The starting design is a 63-residue minibinder that lays two helices across its target, Ferrous iron transport protein A (the sequence shown may be one domain of it).

Target sequence: MKVGENVSDGFVMELCGNRAAWQIELDGVESIDLEVVGNRIESAGYEVGIRNRLCWTFTGPCDLTLYPSGKLLVKTEDKDLAAEVAKKHVTEWAC

Starting binder sequence: SEVEVANFIFEEIYKEIEELGKVSKSIYKDAEQVMNAMVKKYKNEKVKKLKIKFMKRIKKRMN

The predicted pose of the binder on its target:
């Protein structure tokens, strides 16, 4: 499976933070409701850290940062883990 | 590294603030809350310097 390519998956992944994280950008999404999406991520087993208008942060299998645009930063060097999180984000959390 | 991850997060927050246009005092405080959390989480002087840099940039948008 290729990551960081292909609009048909509903997202693009970008390696960032000097290879320490992946930024997930949702195709066709301008904004999300932080409370709705953030609560879904919390229900998936993540613990919420910061919760405000600018972002929600999470700890769990990996650290996450969720933005109002629907972008999600996944703090991991593991590309396969980041792709799993991206799929959940597109199909379960941000939908 | 943690410094580069923090920098990326701060840049994304700044982009979100840019889209707001004029920045209120409450938005400034929300940004400070996030950046202070990252300084505490990573316990790194370079992250603290990044926070100072970004908070100055945000303050300029309040006026």
């Amino acid at each position: 499976m290729k990551v960081g390519e292909n609009v048909s998956d509903g997202f693009v992944m970008e390696l960032c933070g000097n290879r320490a994280a992946w930024q997930i950008e949702l195709d066709g999404v301008e904004s999300i409701d932080l409370e709705v999406v953030g609560n879904r991520i919390e229900s998936a087993g993540y613990e919420v850290g910061i919760r405000n208008r600018l972002c929600w942060t999470f700890t769990g299998p990996c650290d996450l940062t969720l933005y109002p645009s629907g972008k999600l930063l996944v703090k991991t060097e593991d590309k396969d883990l980041a792709a799993e999180v991206a799929k959940k984000h597109v199909t379960e959390w941000a939908c | 590294s943690e410094v580069e991850v923090a920098n990326f997060i701060f840049e994304e927050i700044y982009k979100e603030i840019e889209e707001l246009g004029k920045v209120s005092k409450s938005i400034y405080k929300d940004a400070e809350q996030v950046m202070n959390a990252m300084v505490k989480k990573y316990k790194n002087e370079k992250v603290k310097k990044l926070k100072i840099k970004f908070m100055k940039r945000i303050k300029k948008r309040m006026n």

Every structure described here is a computer model, and the verdicts on binding rest on how good each modelled interface looks, with no experiment behind them.

Helix 1 of the binder begins near the target's Gly17 and Asn18, where binder Glu4 sits. Further along, Phe8 lies against target Cys16, Gln23 and Leu73, and Glu12 pairs its negative charge with target Lys71. Helix 2 covers a neighbouring stretch: binder Asp30 forms a salt bridge with target Arg53, Gln33 hydrogen-bonds to target Asn52, Val34 meets target Cys55, and Lys41 forms a salt bridge with target Asp63. Each mutant below is built on the current lead and compared with it; substitutions are kept only if the mutant is predicted to bind better.

The first mutant carries Glu16→Tyr, near the end of helix 1. It is predicted to bind better than the starting design, so Tyr16 is kept. Glu16 touches target Tyr67 and Pro68 and hydrogen-bonds to target Ser69. Tyr16 gives up that bond and rests against target Leu54 and Pro68 instead. A plausible reason is that an aromatic ring suits these two nonpolar neighbours better than a charged chain does.

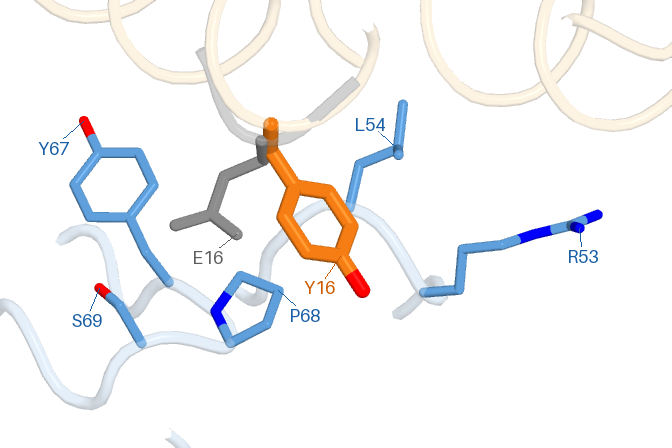
Glu16→Tyr in close-up, with the old side chain gray, the new one orange, and target residues including Leu54, Tyr67, Pro68 and Ser69 blue. Only one of the repeated predictions is pictured each time, with dashes for its possible hydrogen bonds; some don't hold up in repeat predictions, and the text doesn't count them.

Next comes Glu4→Asp/Ser26→Glu/Lys43→Gly. This mutant is predicted to bind about as well as the current lead, which stays in place. Asp4 keeps its predecessor's contacts with target Gly17 and Asn18 and adds a hydrogen bond to Asn18. Glu26 loses Ser26's hydrogen bond to target Arg53, while binder Ile27 gains contact with target Leu54. Position 43 faces no target residue before or after. The small gains and losses may simply offset one another.

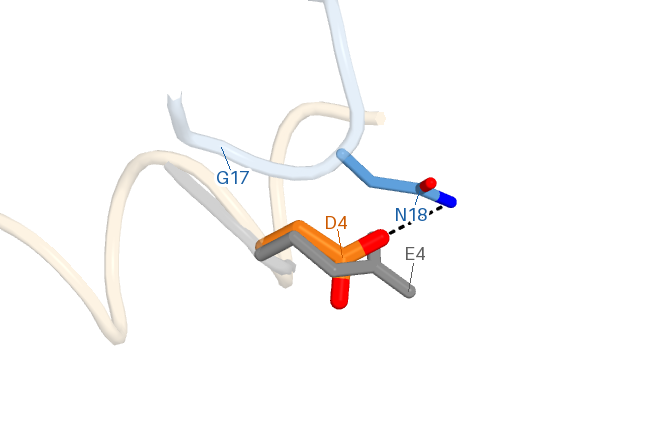
Glu4→Asp beside target Gly17 and Asn18.

The mutant Phe8→Trp/Val34→Leu/Lys41→Asn is predicted to bind worse. Trp8 still reaches target Cys16 and Gln23 but trades Leu73 for Glu14. Leu34 keeps Cys55 and adds target Ile50, and binder Ile13 gains Leu54 and Cys55. Against these gains, Asn41 has only marginal contact with target Asp63. Asparagine has no charge to replace the lost salt bridge, which may contribute to the result, though the three changes cannot be separated.

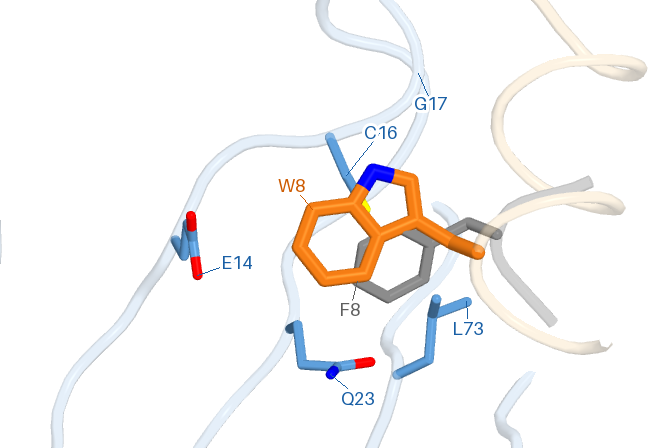
Phe8→Trp with target Glu14, Cys16, Gln23 and Leu73.

Glu4→Ala/Ile9→Phe/Ile27→Glu follows, and the prediction is far worse binding. Ala4 keeps only a slight touch on target Gly17. Phe9 leaves target Leu73 for Cys55, Thr65 and Tyr67, and neighbouring Phe8 loses Leu73 as well. Glu27 even gains a salt bridge with target Arg53. The contact list, with several gains, does not explain so large a drop.

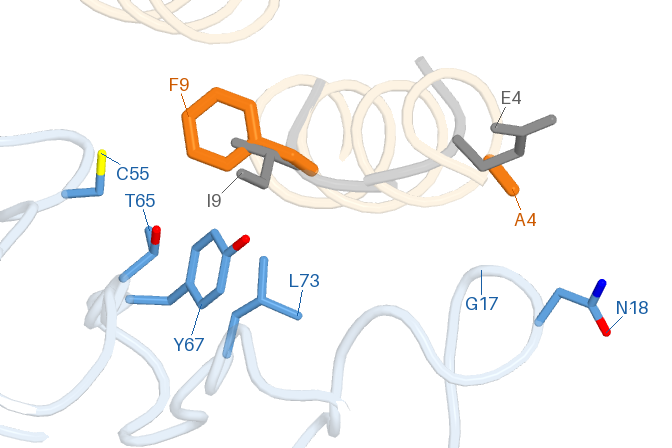
Ile9→Phe and Glu4→Ala, with target Gly17, Asn18, Cys55, Thr65, Tyr67 and Leu73.

With Ile27→Arg/Ala37→Ile/Lys41→Phe, all on helix 2, predicted binding is again far worse than the current lead's. The model cannot place this mutant reliably, so its new contacts cannot be read. What is at stake is clear from the lead: Ile27 lies on target Arg53, Ala37 on target Ile50, and Lys41 pairs with target Asp63. Phe41 cannot form that charge pair, and Arg27 brings a positive charge towards Arg53; either could contribute.

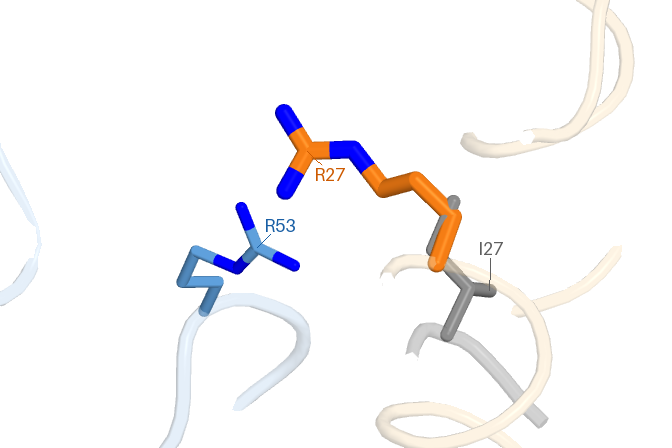
Ile27→Arg near target Arg53.

Ser26→Glu now appears alone, at the start of helix 2. The mutant and the current lead are predicted to bind about equally well. Ser26's hydrogen bond to target Arg53 disappears and Glu26 makes no lasting contact, while binder Ile27 again picks up target Leu54. The lost bond therefore seems to matter little here, or to be offset by the Ile27 contact.

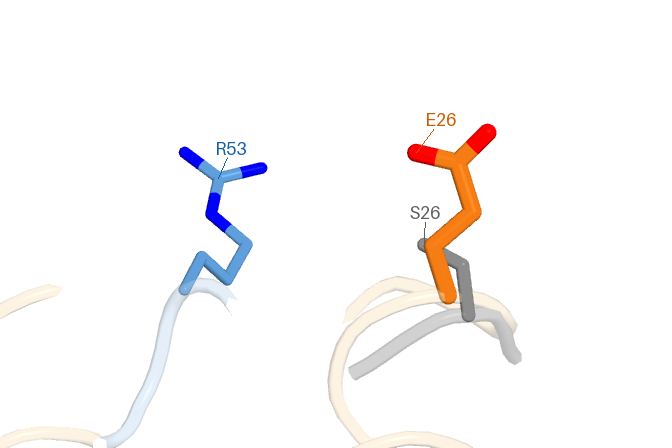
Ser26→Glu near target Arg53.

The mutant Glu12→Phe/Ile27→Met/Asp30→Arg is predicted to bind far worse, and its placement is too uncertain for its contacts to be trusted. In the current lead, Glu12 forms a salt bridge with target Lys71, and Asp30 forms one with target Arg53 while its backbone hydrogen-bonds to Asn52. Phe12 has no charge to offer Lys71, and Arg30 would set positive against positive at Arg53. Loss of these pairings is a likely factor, but the share of each substitution is unknown.

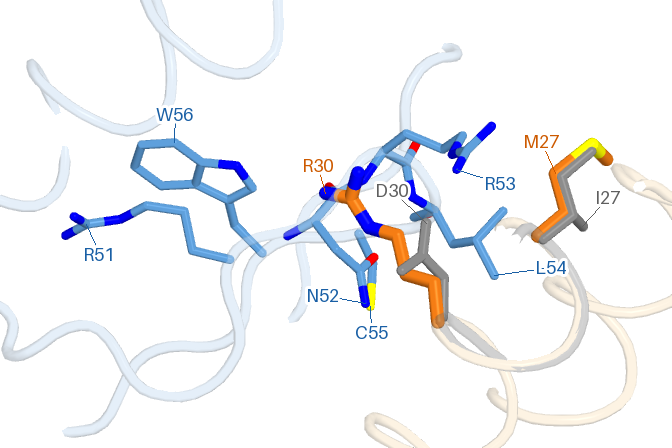
Asp30→Arg and Ile27→Met, laid onto the earlier design's pose, with target residues including Asn52, Arg53 and Leu54.

Ser1→Arg/Ser26→Gly/Ile27→Glu is likewise predicted to bind far worse than the current lead. Ser1 has only faint contact with target Gly17 and Ala20, Ser26 hydrogen-bonds to target Arg53, and Ile27 rests on that same arginine. No dependable placement emerges for the mutant, so the contacts offer no explanation, and no single substitution can be blamed.

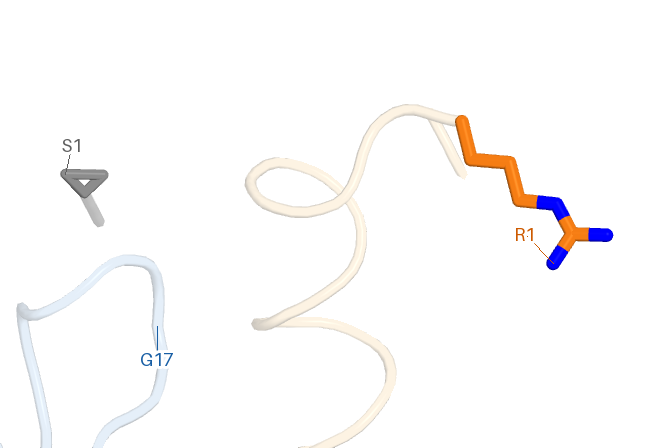
Ser1→Arg, laid onto the earlier design's pose, near target Gly17.

Lys22→Gly changes the loop between the helices. Predicted binding is about the same. Neither lysine nor glycine makes a lasting contact with the target, which fits the lack of effect.

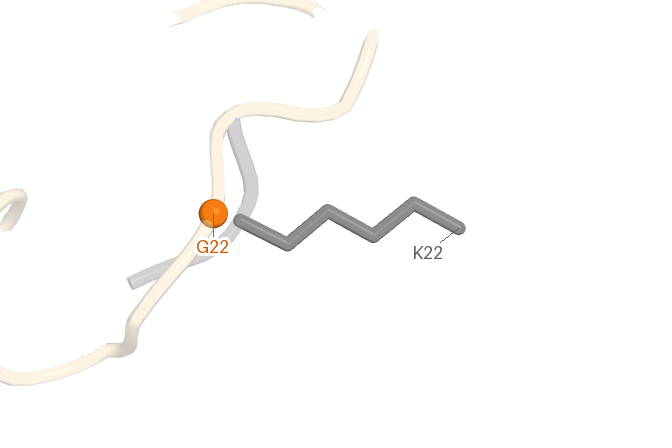
Lys22→Gly in the binder's loop, with no target residue close enough to be drawn.

The single substitution Lys41→Trp, towards the end of helix 2, is predicted to bind worse than the current lead. Trp41 lies against target Thr59 and Asp63, and binder Val5 and Ile13 gain target Ala21 and Leu54, while Glu4 loses Asn18. The salt bridge to Asp63 is gone. Tryptophan adds surface but no positive charge, and that exchange probably costs more than it brings.

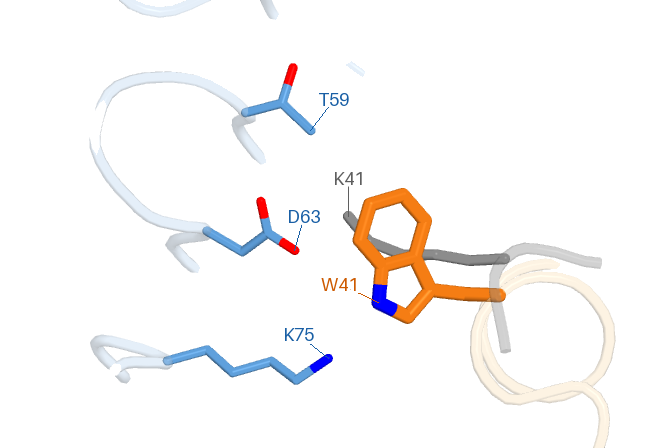
Lys41→Trp with target Thr59, Asp63 and Lys75.

Val5→Ala/Glu12→Lys/Ser26→Ala is a mutant predicted to bind far worse. Lys12 still touches target Tyr67 and hydrogen-bonds to Gln23, but its positive charge now sits close to that of target Lys71, where Glu12 had formed a salt bridge. This repulsion is a likely contributor. Ala5 also gives up target Ala20, Ala26 loses the bond to Arg53, and binder Phe8 and Tyr42 lose contacts with Gln23 and Lys75.

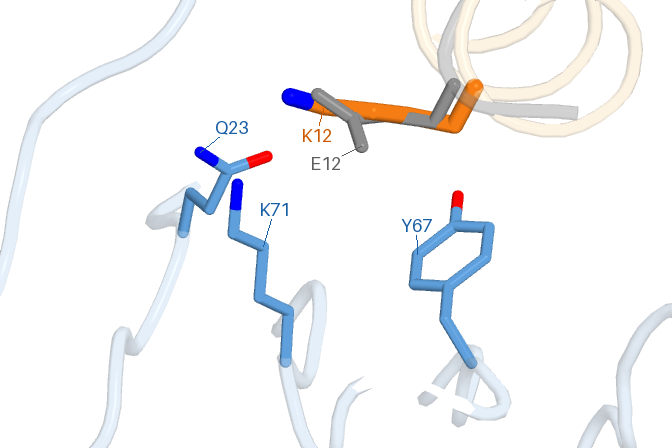
Glu12→Lys with target Gln23, Tyr67 and Lys71.

In the mutant Ser1→Tyr/Glu4→Ala/Phe8→Leu, predicted binding is worse than the current lead's. Tyr1 makes firmer contact, with target Asn18 and Ala20, but Ala4 keeps only Gly17. Leu8 holds Cys16 and gains Gly17 while losing Gln23 and Leu73. The smaller, non-aromatic side chain may cover less of the target, though the three effects are not separable.

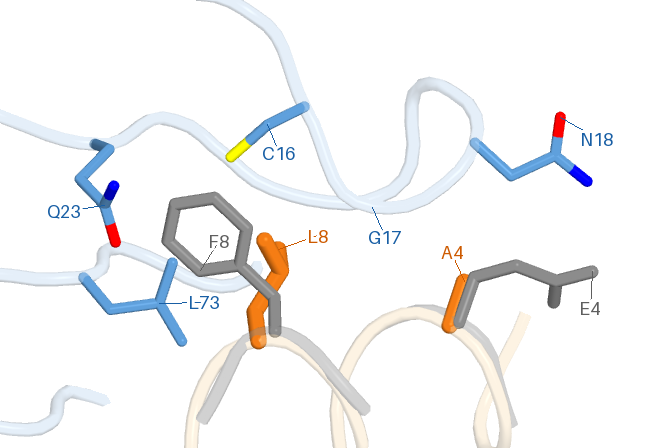
Phe8→Leu and Glu4→Ala, with target Cys16, Gly17, Asn18, Gln23 and Leu73.

Ala31→Ile, alone on helix 2, is predicted to bind worse. Ala31 only grazes target Leu54, whereas Ile31 rests firmly on it. Binder Ile17, however, loses its own contact with Leu54. The bulkier side chain probably displaces a neighbour that was already doing the job.

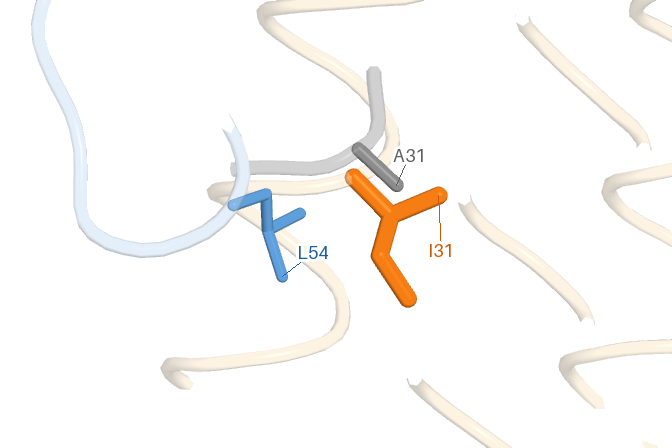
Ala31→Ile beside target Leu54.

That neighbour is changed directly in Ile17→Phe, and the mutant is predicted to bind far worse than the current lead. Phe17 still touches target Leu54, and Ile27 gains the same residue. The contacts therefore do not show the problem; the larger ring may fit poorly in this spot.

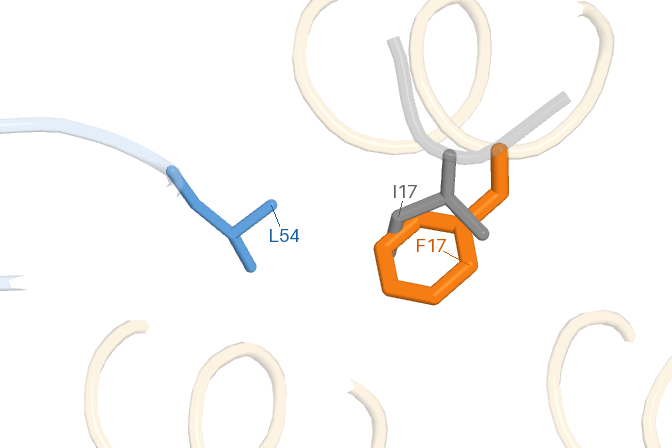
Ile17→Phe beside target Leu54.

Glu4→Ala/Phe8→Ala/Ala37→Ser is predicted to bind better, and all three substitutions join Tyr16 in the current lead. Ala4 keeps target Gly17 and Asn18, and Ser37 keeps Ile50. Ala8 has only slight contact with Gly17, Tyr67 and Leu73, and binder Ile9 loses Leu73, while Ile13 gains Leu54. The contacts do not explain the improvement, and no one substitution can claim it.

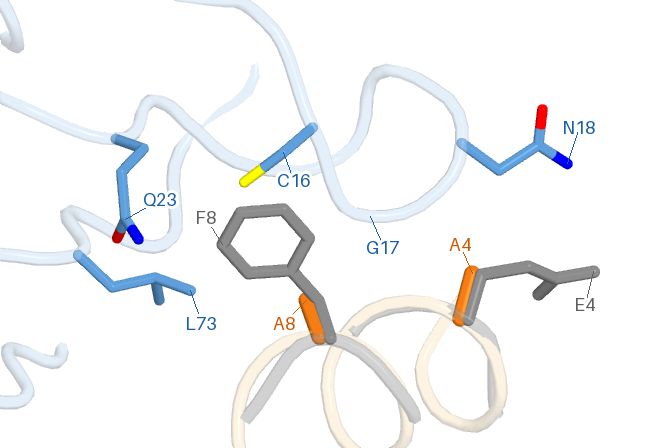
Phe8→Ala and Glu4→Ala, with target Cys16, Gly17, Asn18, Gln23 and Leu73.

On this new lead, Ile27→Leu/Asp30→Ile/Lys41→Asp is predicted to bind far worse. Ile30 still touches target Asn52, Arg53 and Leu54, but the salt bridge to Arg53 and the backbone hydrogen bond to Asn52 are gone. Asp41 faces target Asp63 with a like charge and makes no lasting contact. Leu27 moves from Arg53 to Leu54. Losing two charge pairs at once is a reasonable explanation, though their shares remain unknown.

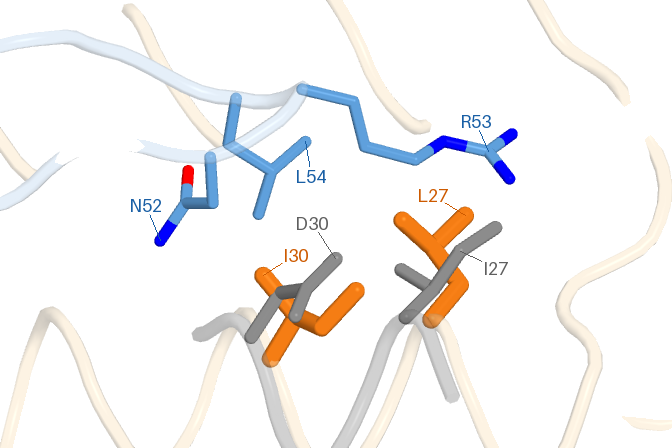
Asp30→Ile and Ile27→Leu, with target Asn52, Arg53 and Leu54.

The best design overall is therefore the one carrying Glu16→Tyr and Glu4→Ala/Phe8→Ala/Ala37→Ser, predicted to bind far better than the starting design.

Final binder sequence: SEVAVANAIFEEIYKYIEELGKVSKSIYKDAEQVMNSMVKKYKNEKVKKLKIKFMKRIKKRMN

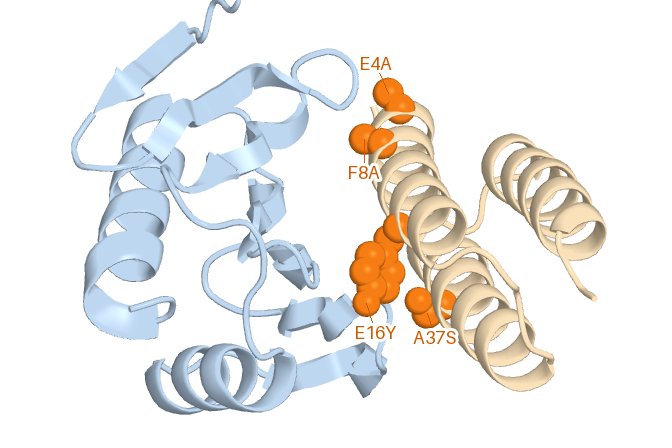
The whole final complex, with the target pale blue, the binder pale orange, and the side chains that differ from the start shown as orange spheres.

What the predictions favor on this target is, first, matched charge. Binder position 41 needs a positive side chain for target Asp63: tryptophan alone is predicted to weaken binding, and mutants with asparagine, phenylalanine or aspartate there also do worse. Positions 12 and 30 look best left acidic, facing target Lys71 and Arg53, although every test of them came with other changes.

Second, the surface around target Leu54 and Pro68 favors a well-sized nonpolar cover. Tyrosine at position 16 helps on its own, isoleucine at 17 should not grow to phenylalanine, and alanine at 31 should stay small. Isoleucine at 27 is best kept, with caution, since its replacements appear only in mixed mutants.

Third, some positions are forgiving. Position 26 accepts glutamate, and loop position 22 accepts glycine. Alanine at 4 and 8 and serine at 37 work together in the best design, but their separate effects are unknown; at position 8, tryptophan and leucine appear only in weaker mixtures. Above all, the predictions warn against adding bulk or contacts at the expense of a charge pair or a neighbour that already fits.